User: A tryptophan on a helix stands out in the site this nanobody faces on its target, a nucleotidyltransferase from Pseudomonadota.

Target: MALRVPQDKLKKLCRRYHIRKLAVFGSAARGELGPRSDVDLMVEFEPNRAPSLWDAPAVDKAFSALFGNRPVDLVPPEVMRNPYRRRTIARDLKVLYEAK

Starting nanobody: EVQLVESGGGLVQPGGSLRLSCAASGFTFSDLVMAWFRQAPGKEREFVAESHSEDDINYGASVVGRFTMSRDDSKNTVYLQMNSLRAEDTAVYYCAAARPLVSWRIEIYWGQGTLVTVSS

A model of the two together, with the target as the first chain:
């Protein structure tokens, strides 16, 4: 099942949280979402603009609402430093938003 | 599951000191990011301090130099030593823990809070 994401809401949310790059990977990127499947998102924030980890539930909820209230897993780009995770993630990675 | 129990709140005069404790139970304490927050009446919850490890502690600007957070992983306990207290430090102080899940999600736990009143 391919994701459909409201572009205006996507851009607004990414600007609100100072996101430089947002991408989907995993089952959502492959079009293999089940009805209750999580959405795996890689989120790169502008330097020194990332929300604190204590804000994480609010950020998760905002992105969950964008994806039909599905659970989301927001992953920082630092995960790509692990070569095994990089190979798995890069295989499926689909960019949804990138700031100029 | 993680449970957080604060203690040590009370009434103290300006310029005084108070030490808060927070005991954590429920799983591996060394994996948690521990923090203190506070909430004064009518205000939003404010970050006070956080500890990623015994050697990695960050403070909010309003308390730096006056408050010291410490962490004892062998006792599953964090402390907040509050010195040079002022009336504006009056608040309910909350212990918090952030637990990384198997995915990259973070689970956050809050204690019940302990009241600190700084008054003449």
């Amino acid at each position: 099942m391919a994701l459909r994401v409201p572009q205006d809401k996507l851009k607004k949310l990414c600007r609100r949280y100072h996101i430089r790059k947002l991408a989907v990977f995993g089952s959502a990127a492959r079009g293999e979402l089940g009805p209750r499947s999580d959405v795996d998102l890689m989120v790169e924030f502008e330097p020194n603009r990332a929300p604190s980890l204590w804000d994480a539930p609010a950020v998760d909820k905002a992105f969950s609402a964008l994806f039909g209230n599905r659970p989301v897993d927001l992953v920082p780009p630092e995960v790509m430093r692990n070569p095994y995770r990089r190979r798995t993630i890069a295989r499926d990675l689909k960019v949804l938003y990138e700031a100029k | 599951e993680v449970q957080l129990v604060e203690s040590g709140g009370g009434l103290v005069q300006p310029g005084g000191s108070l030490r808060l404790s927070c005991a954590a139970s429920g799983f591996t304490f060394s994996d948690l990011v521990m923090a203190w927050f506070r909430q004064a009446p009518g205000k939003e919850r404010e970050f006070v301090a956080e500890s990623h490890s015994e050697d990695d502690i960050n403070y909010g600007a309003s308390v730096v130099g006056r408050f010291t957070m410490s962490r004892d992983d062998s006792k599953n306990t964090v402390y907040l030593q509050m010195n040079s207290l002022r009336a504006e430090d009056t608040a309910v102080y909350y212990c918090a823990a952030a637990r990384p899940l198997v995915s990259w999600r973070i689970e956050i736990y809050w204690g019940q809070g302990t009241l600190v009143t700084v008054s003449s």

How does the binder meet it?

Expert: The structures and outcomes here are computed, so they are plausible predictions that no measurement has checked. Numbering is sequential along each chain, with no antibody scheme.

That tryptophan, target W54, is surrounded by the binder's V33, A35, F37, A96, A98 and I108, and hydrogen-bonds to its E50. In CDR3, W104 lies against target V75, P76, V79 and R85, while I106 meets target L53.

User: The first round is A96→L/R105→K. What happens?

Expert: The variant is predicted to bind more weakly, so the start remains the incumbent. A96 sits against target W54, whereas R105 only grazes the target. Leucine may crowd the tryptophan, but the variant cannot be placed reliably, so its contacts are unknown.

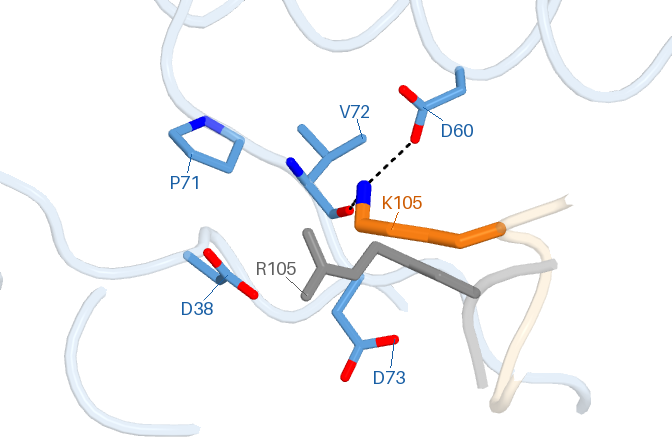
R105→K near target D38, D60, V72 and D73, with the old side chain gray, the new one orange and target residues blue. In every panel, a dashed line is a polar contact in that particular model; a bond that most other predictions lack is treated as absent in the text.

User: What about S103→F/W104→L/R105→K?

Expert: This is predicted to bind more tightly and becomes the incumbent. Where serine only brushes target D73, F103 rests on target F45, L74, V75 and P76. L104 trades the old tryptophan's contacts, including a backbone hydrogen bond to target D73, for target F45, P51 and L74. K105 forms a salt bridge with target D60 and a hydrogen bond to the target's V72 backbone, though binder V33 loses its contact with target W54. Covering a nonpolar patch while pairing charges probably helps, but no substitution can take the credit alone.

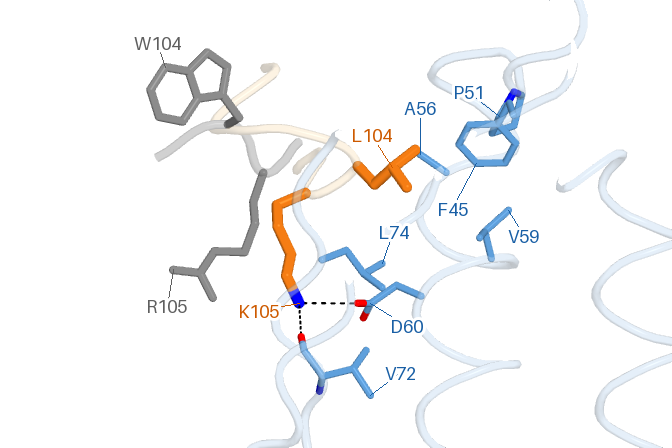
W104→L/R105→K by target F45, P51, D60, V72 and L74, with the old binder laid onto the new pose.

User: From there, A35→S/F103→I/L104→I?

Expert: The set is predicted to be very harmful and is dropped. It alters the binder's contacts with target W54 and the patch around F45 and L74, and no dependable complex emerges. Isoleucine branches close to the backbone and may fit that patch poorly.

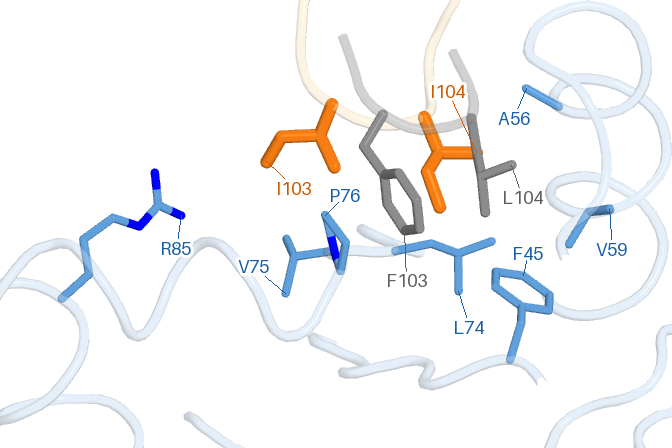
F103→I/L104→I with target F45, L74, V75 and P76.

User: How does S30→T/P100→I/V102→H fare?

Expert: It is predicted to be beneficial, and all three substitutions carry forward. None of the old residues touches the target steadily, and of the new ones only H102 skims it, at D73. Elsewhere, F103 gains target V43 and I106 gains target A56. The benefit may be indirect, through how CDR3 settles.

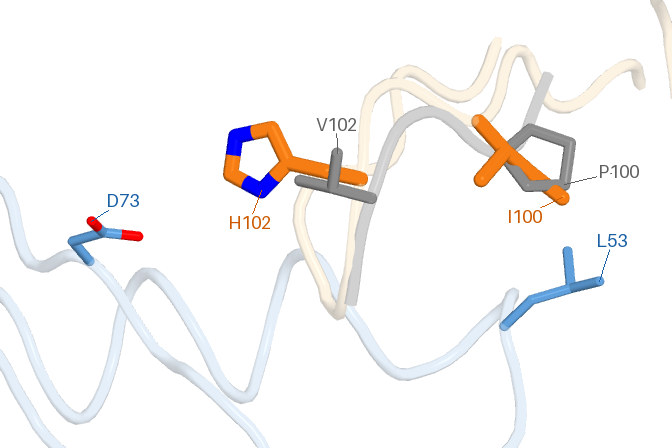
V102→H/P100→I beside target L53 and D73.

User: And T28→P/I106→V?

Expert: Tighter binding is predicted, making this the incumbent. Position 28 has no lasting target contact either way, and V106 meets target L53 and A56 just as isoleucine does. The contacts don't explain the gain.

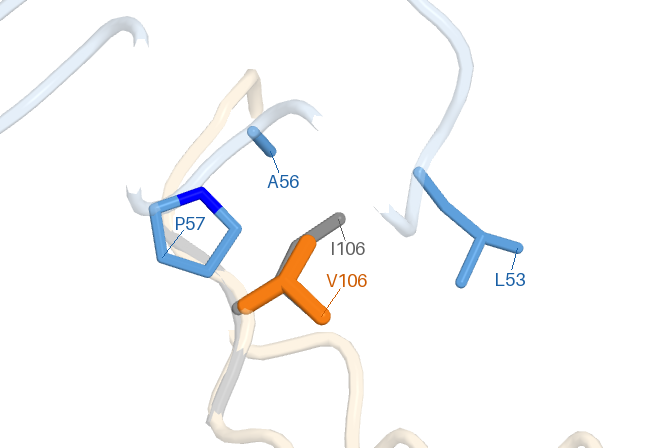
I106→V with target L53, A56 and P57.

User: What does F103→L/I108→T do?

Expert: It is predicted to bind far more weakly, and the incumbent stays. F103 spans target V43, L74, V75 and P76, but leucine keeps only P76. T108 still meets target W54 and P57, though with a more polar side chain. L104 also loses its packing against target A56, and K105 against target D60, suggesting a looser loop.

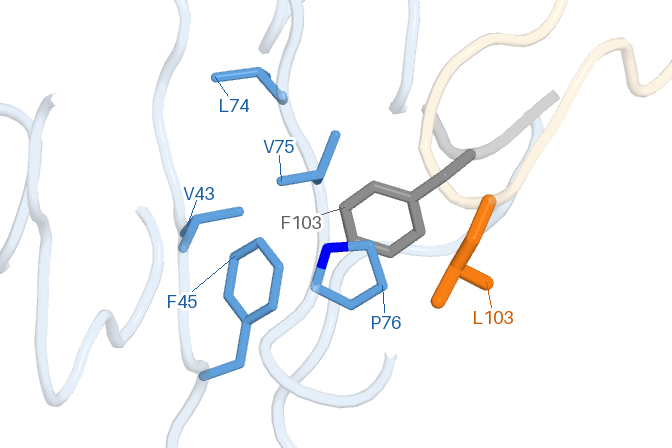
F103→L against target V43, F45, L74, V75 and P76.

User: Next, A98→G/L104→V/I108→Y?

Expert: This round is predicted to be strongly deleterious and is discarded. Glycine gives up alanine's close contact with target W54, and V104 keeps target L74 but loses F45 and A56. Y108 adds a hydrogen bond to the target's L53 backbone, yet this and other gains apparently cannot offset the lost packing.

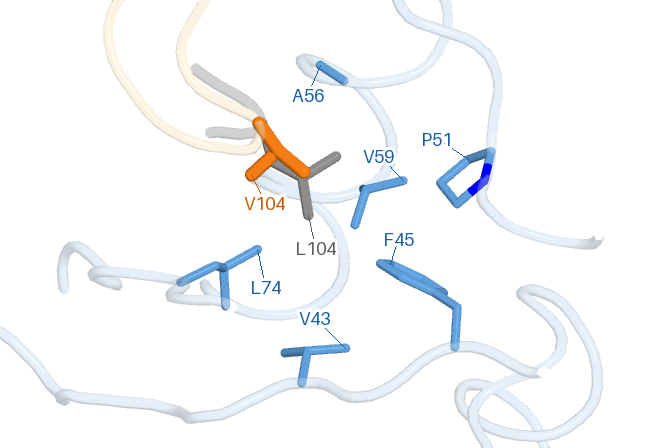
L104→V among target F45, A56 and L74.

User: What of A35→W/F103→I/I108→S?

Expert: Much weaker binding is predicted, so nothing carries forward. The variant has no trustworthy placement. Plausibly, a bulky residue at 35 crowds target W54, serine at 108 uncovers it, and isoleucine cannot match the reach of F103.

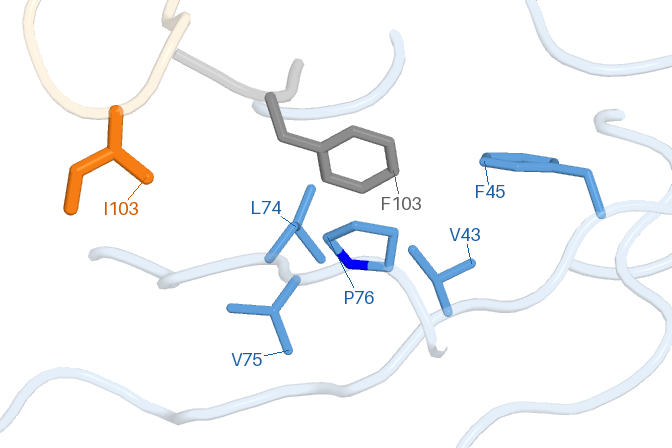
F103→I near target V43, L74, V75 and P76, with the variant laid onto the earlier design's pose.

User: And A98→S/L104→Y/V106→T?

Expert: Together they are predicted to be very harmful, and the incumbent holds. S98 stays against target W54, but T106 keeps only a light touch on target L53 and A56. Y104 lies on target V43 and L74 while F103 loses both, as though tyrosine displaces its neighbour. A new hydrogen bond from H102 to target D73 seems insufficient compensation.

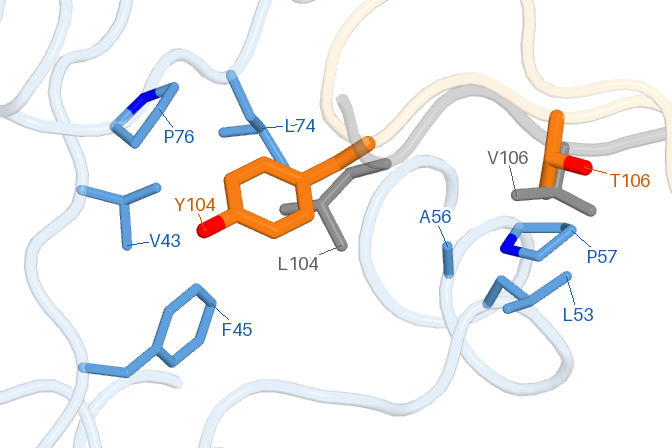
L104→Y/V106→T with target V43, F45, L53, A56 and L74.

User: How about A97→W/A98→W/V106→F?

Expert: The variant is predicted to bind much more weakly and is set aside. Small binder residues near target W54, L53 and A56 all become large aromatics. Overcrowding is a reasonable guess, though the new arrangement is too uncertain to show it.

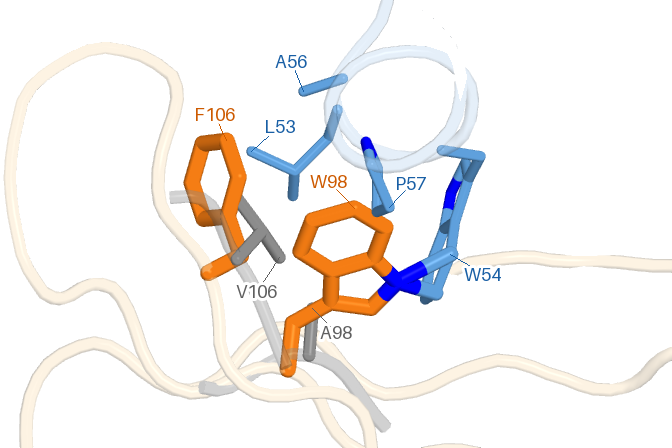
V106→F/A98→W beside target L53, W54, A56 and P57.

User: What comes of A35→S/A97→V/I108→V?

Expert: It is predicted to be deleterious, leaving the incumbent in place. S35 still meets target W54, V97 still grazes it, and V108 retains target W54 and P57. These unchanged contacts leave the decline unexplained.

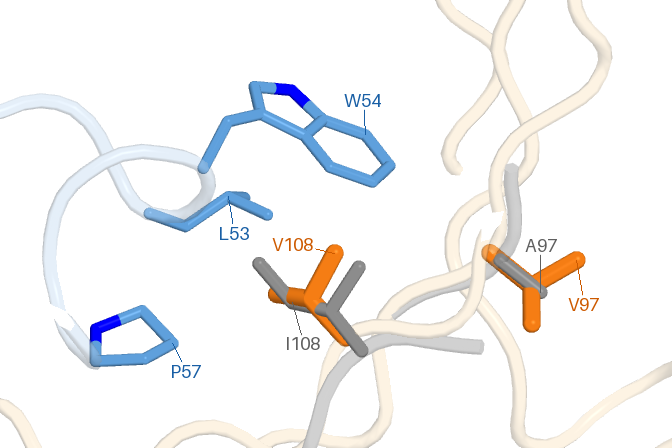
I108→V/A97→V around target L53, W54 and P57.

User: And V33→L/A35→V/I108→G?

Expert: Binding is predicted to be far weaker, so these are dropped. All three original residues border target W54, and the variant finds no convincing position. Enlarging two while removing the third side chain may misshape the tryptophan's pocket.

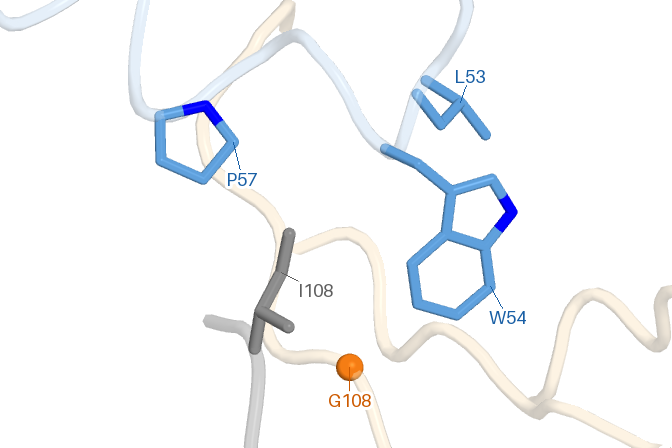
I108→G with target L53, W54 and P57.

User: What happens with A98→D/F103→M?

Expert: The pair is predicted to be highly deleterious and is not kept. New contacts cannot be assigned with confidence. Aspartate may bury a charge where alanine meets target W54, and flexible methionine may cover the patch around target L74 less well than a flat ring.

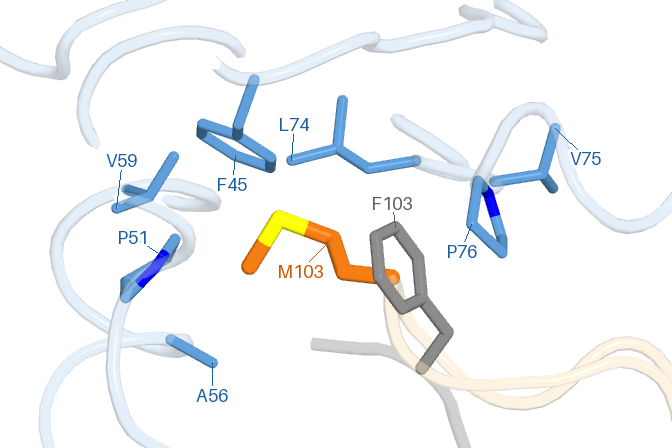
F103→M near target F45, L74, V75 and P76.

User: How does A35→G/F103→S/L104→S compare?

Expert: It is predicted to bind far more weakly than the incumbent, which stays. G35 scarcely reaches target W54, S103 loses steady contact altogether, and S104 merely brushes target L74. Binder A98 and I100 pick up target L53, but probably too much nonpolar contact is gone.

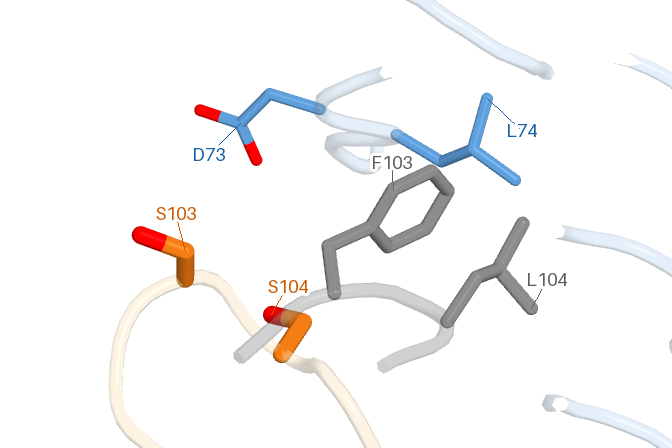
L104→S/F103→S by target D73 and L74, with the old binder laid onto the new pose.

User: And D31→E/H102→Y/F103→G?

Expert: This is predicted to be severely harmful and is discarded. Position 31 remains without steady contact, and Y102 sits more snugly against target D73. Glycine, however, forfeits everything F103 touches, which is the likeliest cause, although the round doesn't isolate it.

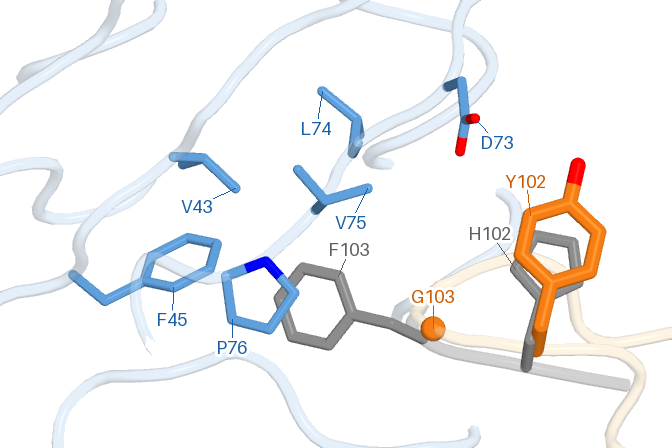
F103→G/H102→Y with target V43, D73, L74, V75 and P76.

User: What about M34→D/A97→Y/V106→F?

Expert: Much weaker binding is predicted, and the incumbent stands. Positions 34 and 97 still only skim target W54, and F106 keeps target L53 and A56, so the contacts offer no explanation. Residue 34 usually points into a nanobody's core, where aspartate could disturb the fold.

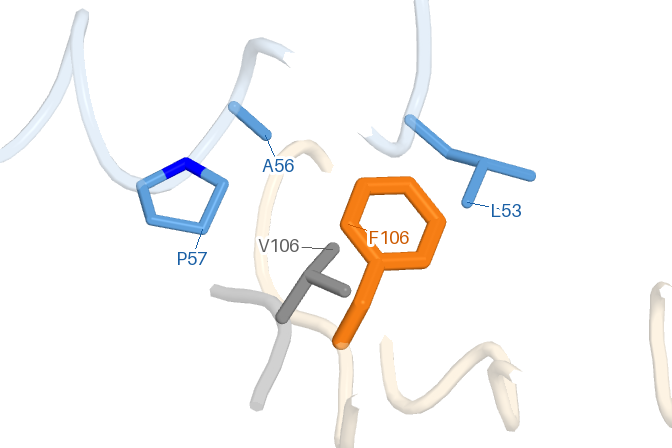
V106→F beside target L53, A56 and P57.

User: And A97→Y/K105→R?

Expert: The pair is predicted to be harmful and is left out. Arginine preserves the salt bridge to target D60 and the hydrogen bond to the target's V72 backbone, but lacks lysine's packing against D60. Y97, like alanine, hardly meets target W54. Either substitution could be responsible.

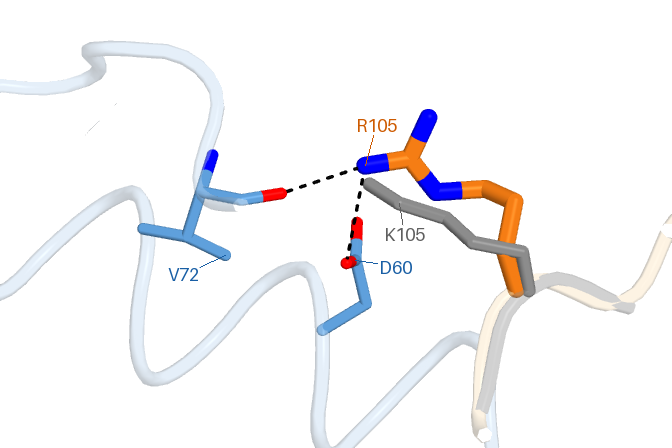
K105→R with target D60 and V72.

User: What does E50→Y/I108→V give?

Expert: It is predicted to bind more weakly, so the incumbent is unchanged. Tyrosine loses glutamate's hydrogen bond to target W54, while V108 keeps target W54 and P57, and I100 gains target L53. A carboxylate suits the tryptophan's ring NH, so that loss may matter, though the shorter residue at 108 could contribute.

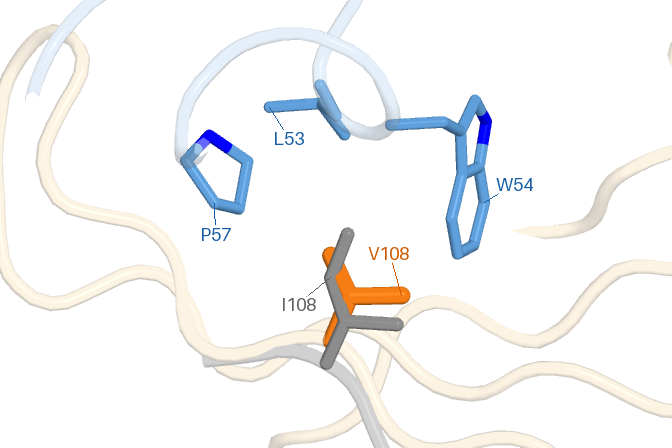
I108→V against target L53, W54 and P57.

User: Which design is best overall, and what does this target want?

Expert: The best carries T28→P/S30→T/P100→I/V102→H/S103→F/W104→L/R105→K/I106→V. It is predicted to bind far more tightly than the start, with a confidently modelled interface.

Final nanobody: EVQLVESGGGLVQPGGSLRLSCAASGFPFTDLVMAWFRQAPGKEREFVAESHSEDDINYGASVVGRFTMSRDDSKNTVYLQMNSLRAEDTAVYYCAAARILHFLKVEIYWGQGTLVTVSS

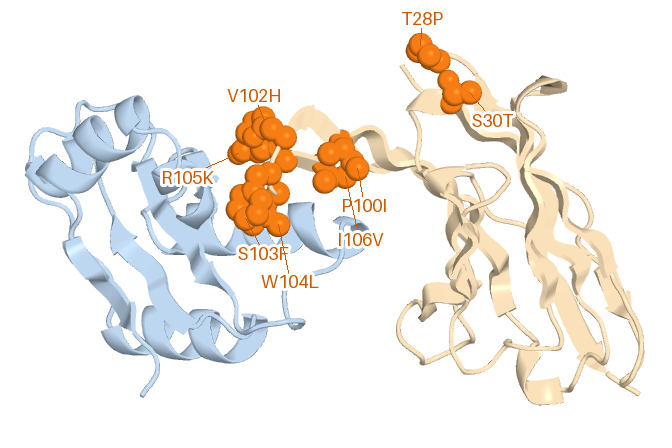
The whole final complex, with the target pale blue, the binder pale orange and side chains that differ from the start as orange spheres.

The predictions favor a close-fitting pocket for target W54: small alanines at binder positions 35, 96 and 98, nonpolar walls from V33, F37 and I108, and a hydrogen bond from E50. They also favor aromatic F103 and medium-sized L104 over the target's nonpolar patch of V43, F45 and L74 to P76. Binder K105 suits target D60 and the V72 backbone, and compact, nonpolar V106 suits target L53 and A56.

Because the substitutions come in groups, each individual preference is an inference. On that footing, the predictions argue against adding bulk or charge at the pocket's alanines, shrinking I108, giving up the ring at 103, or making 104 smaller or much larger.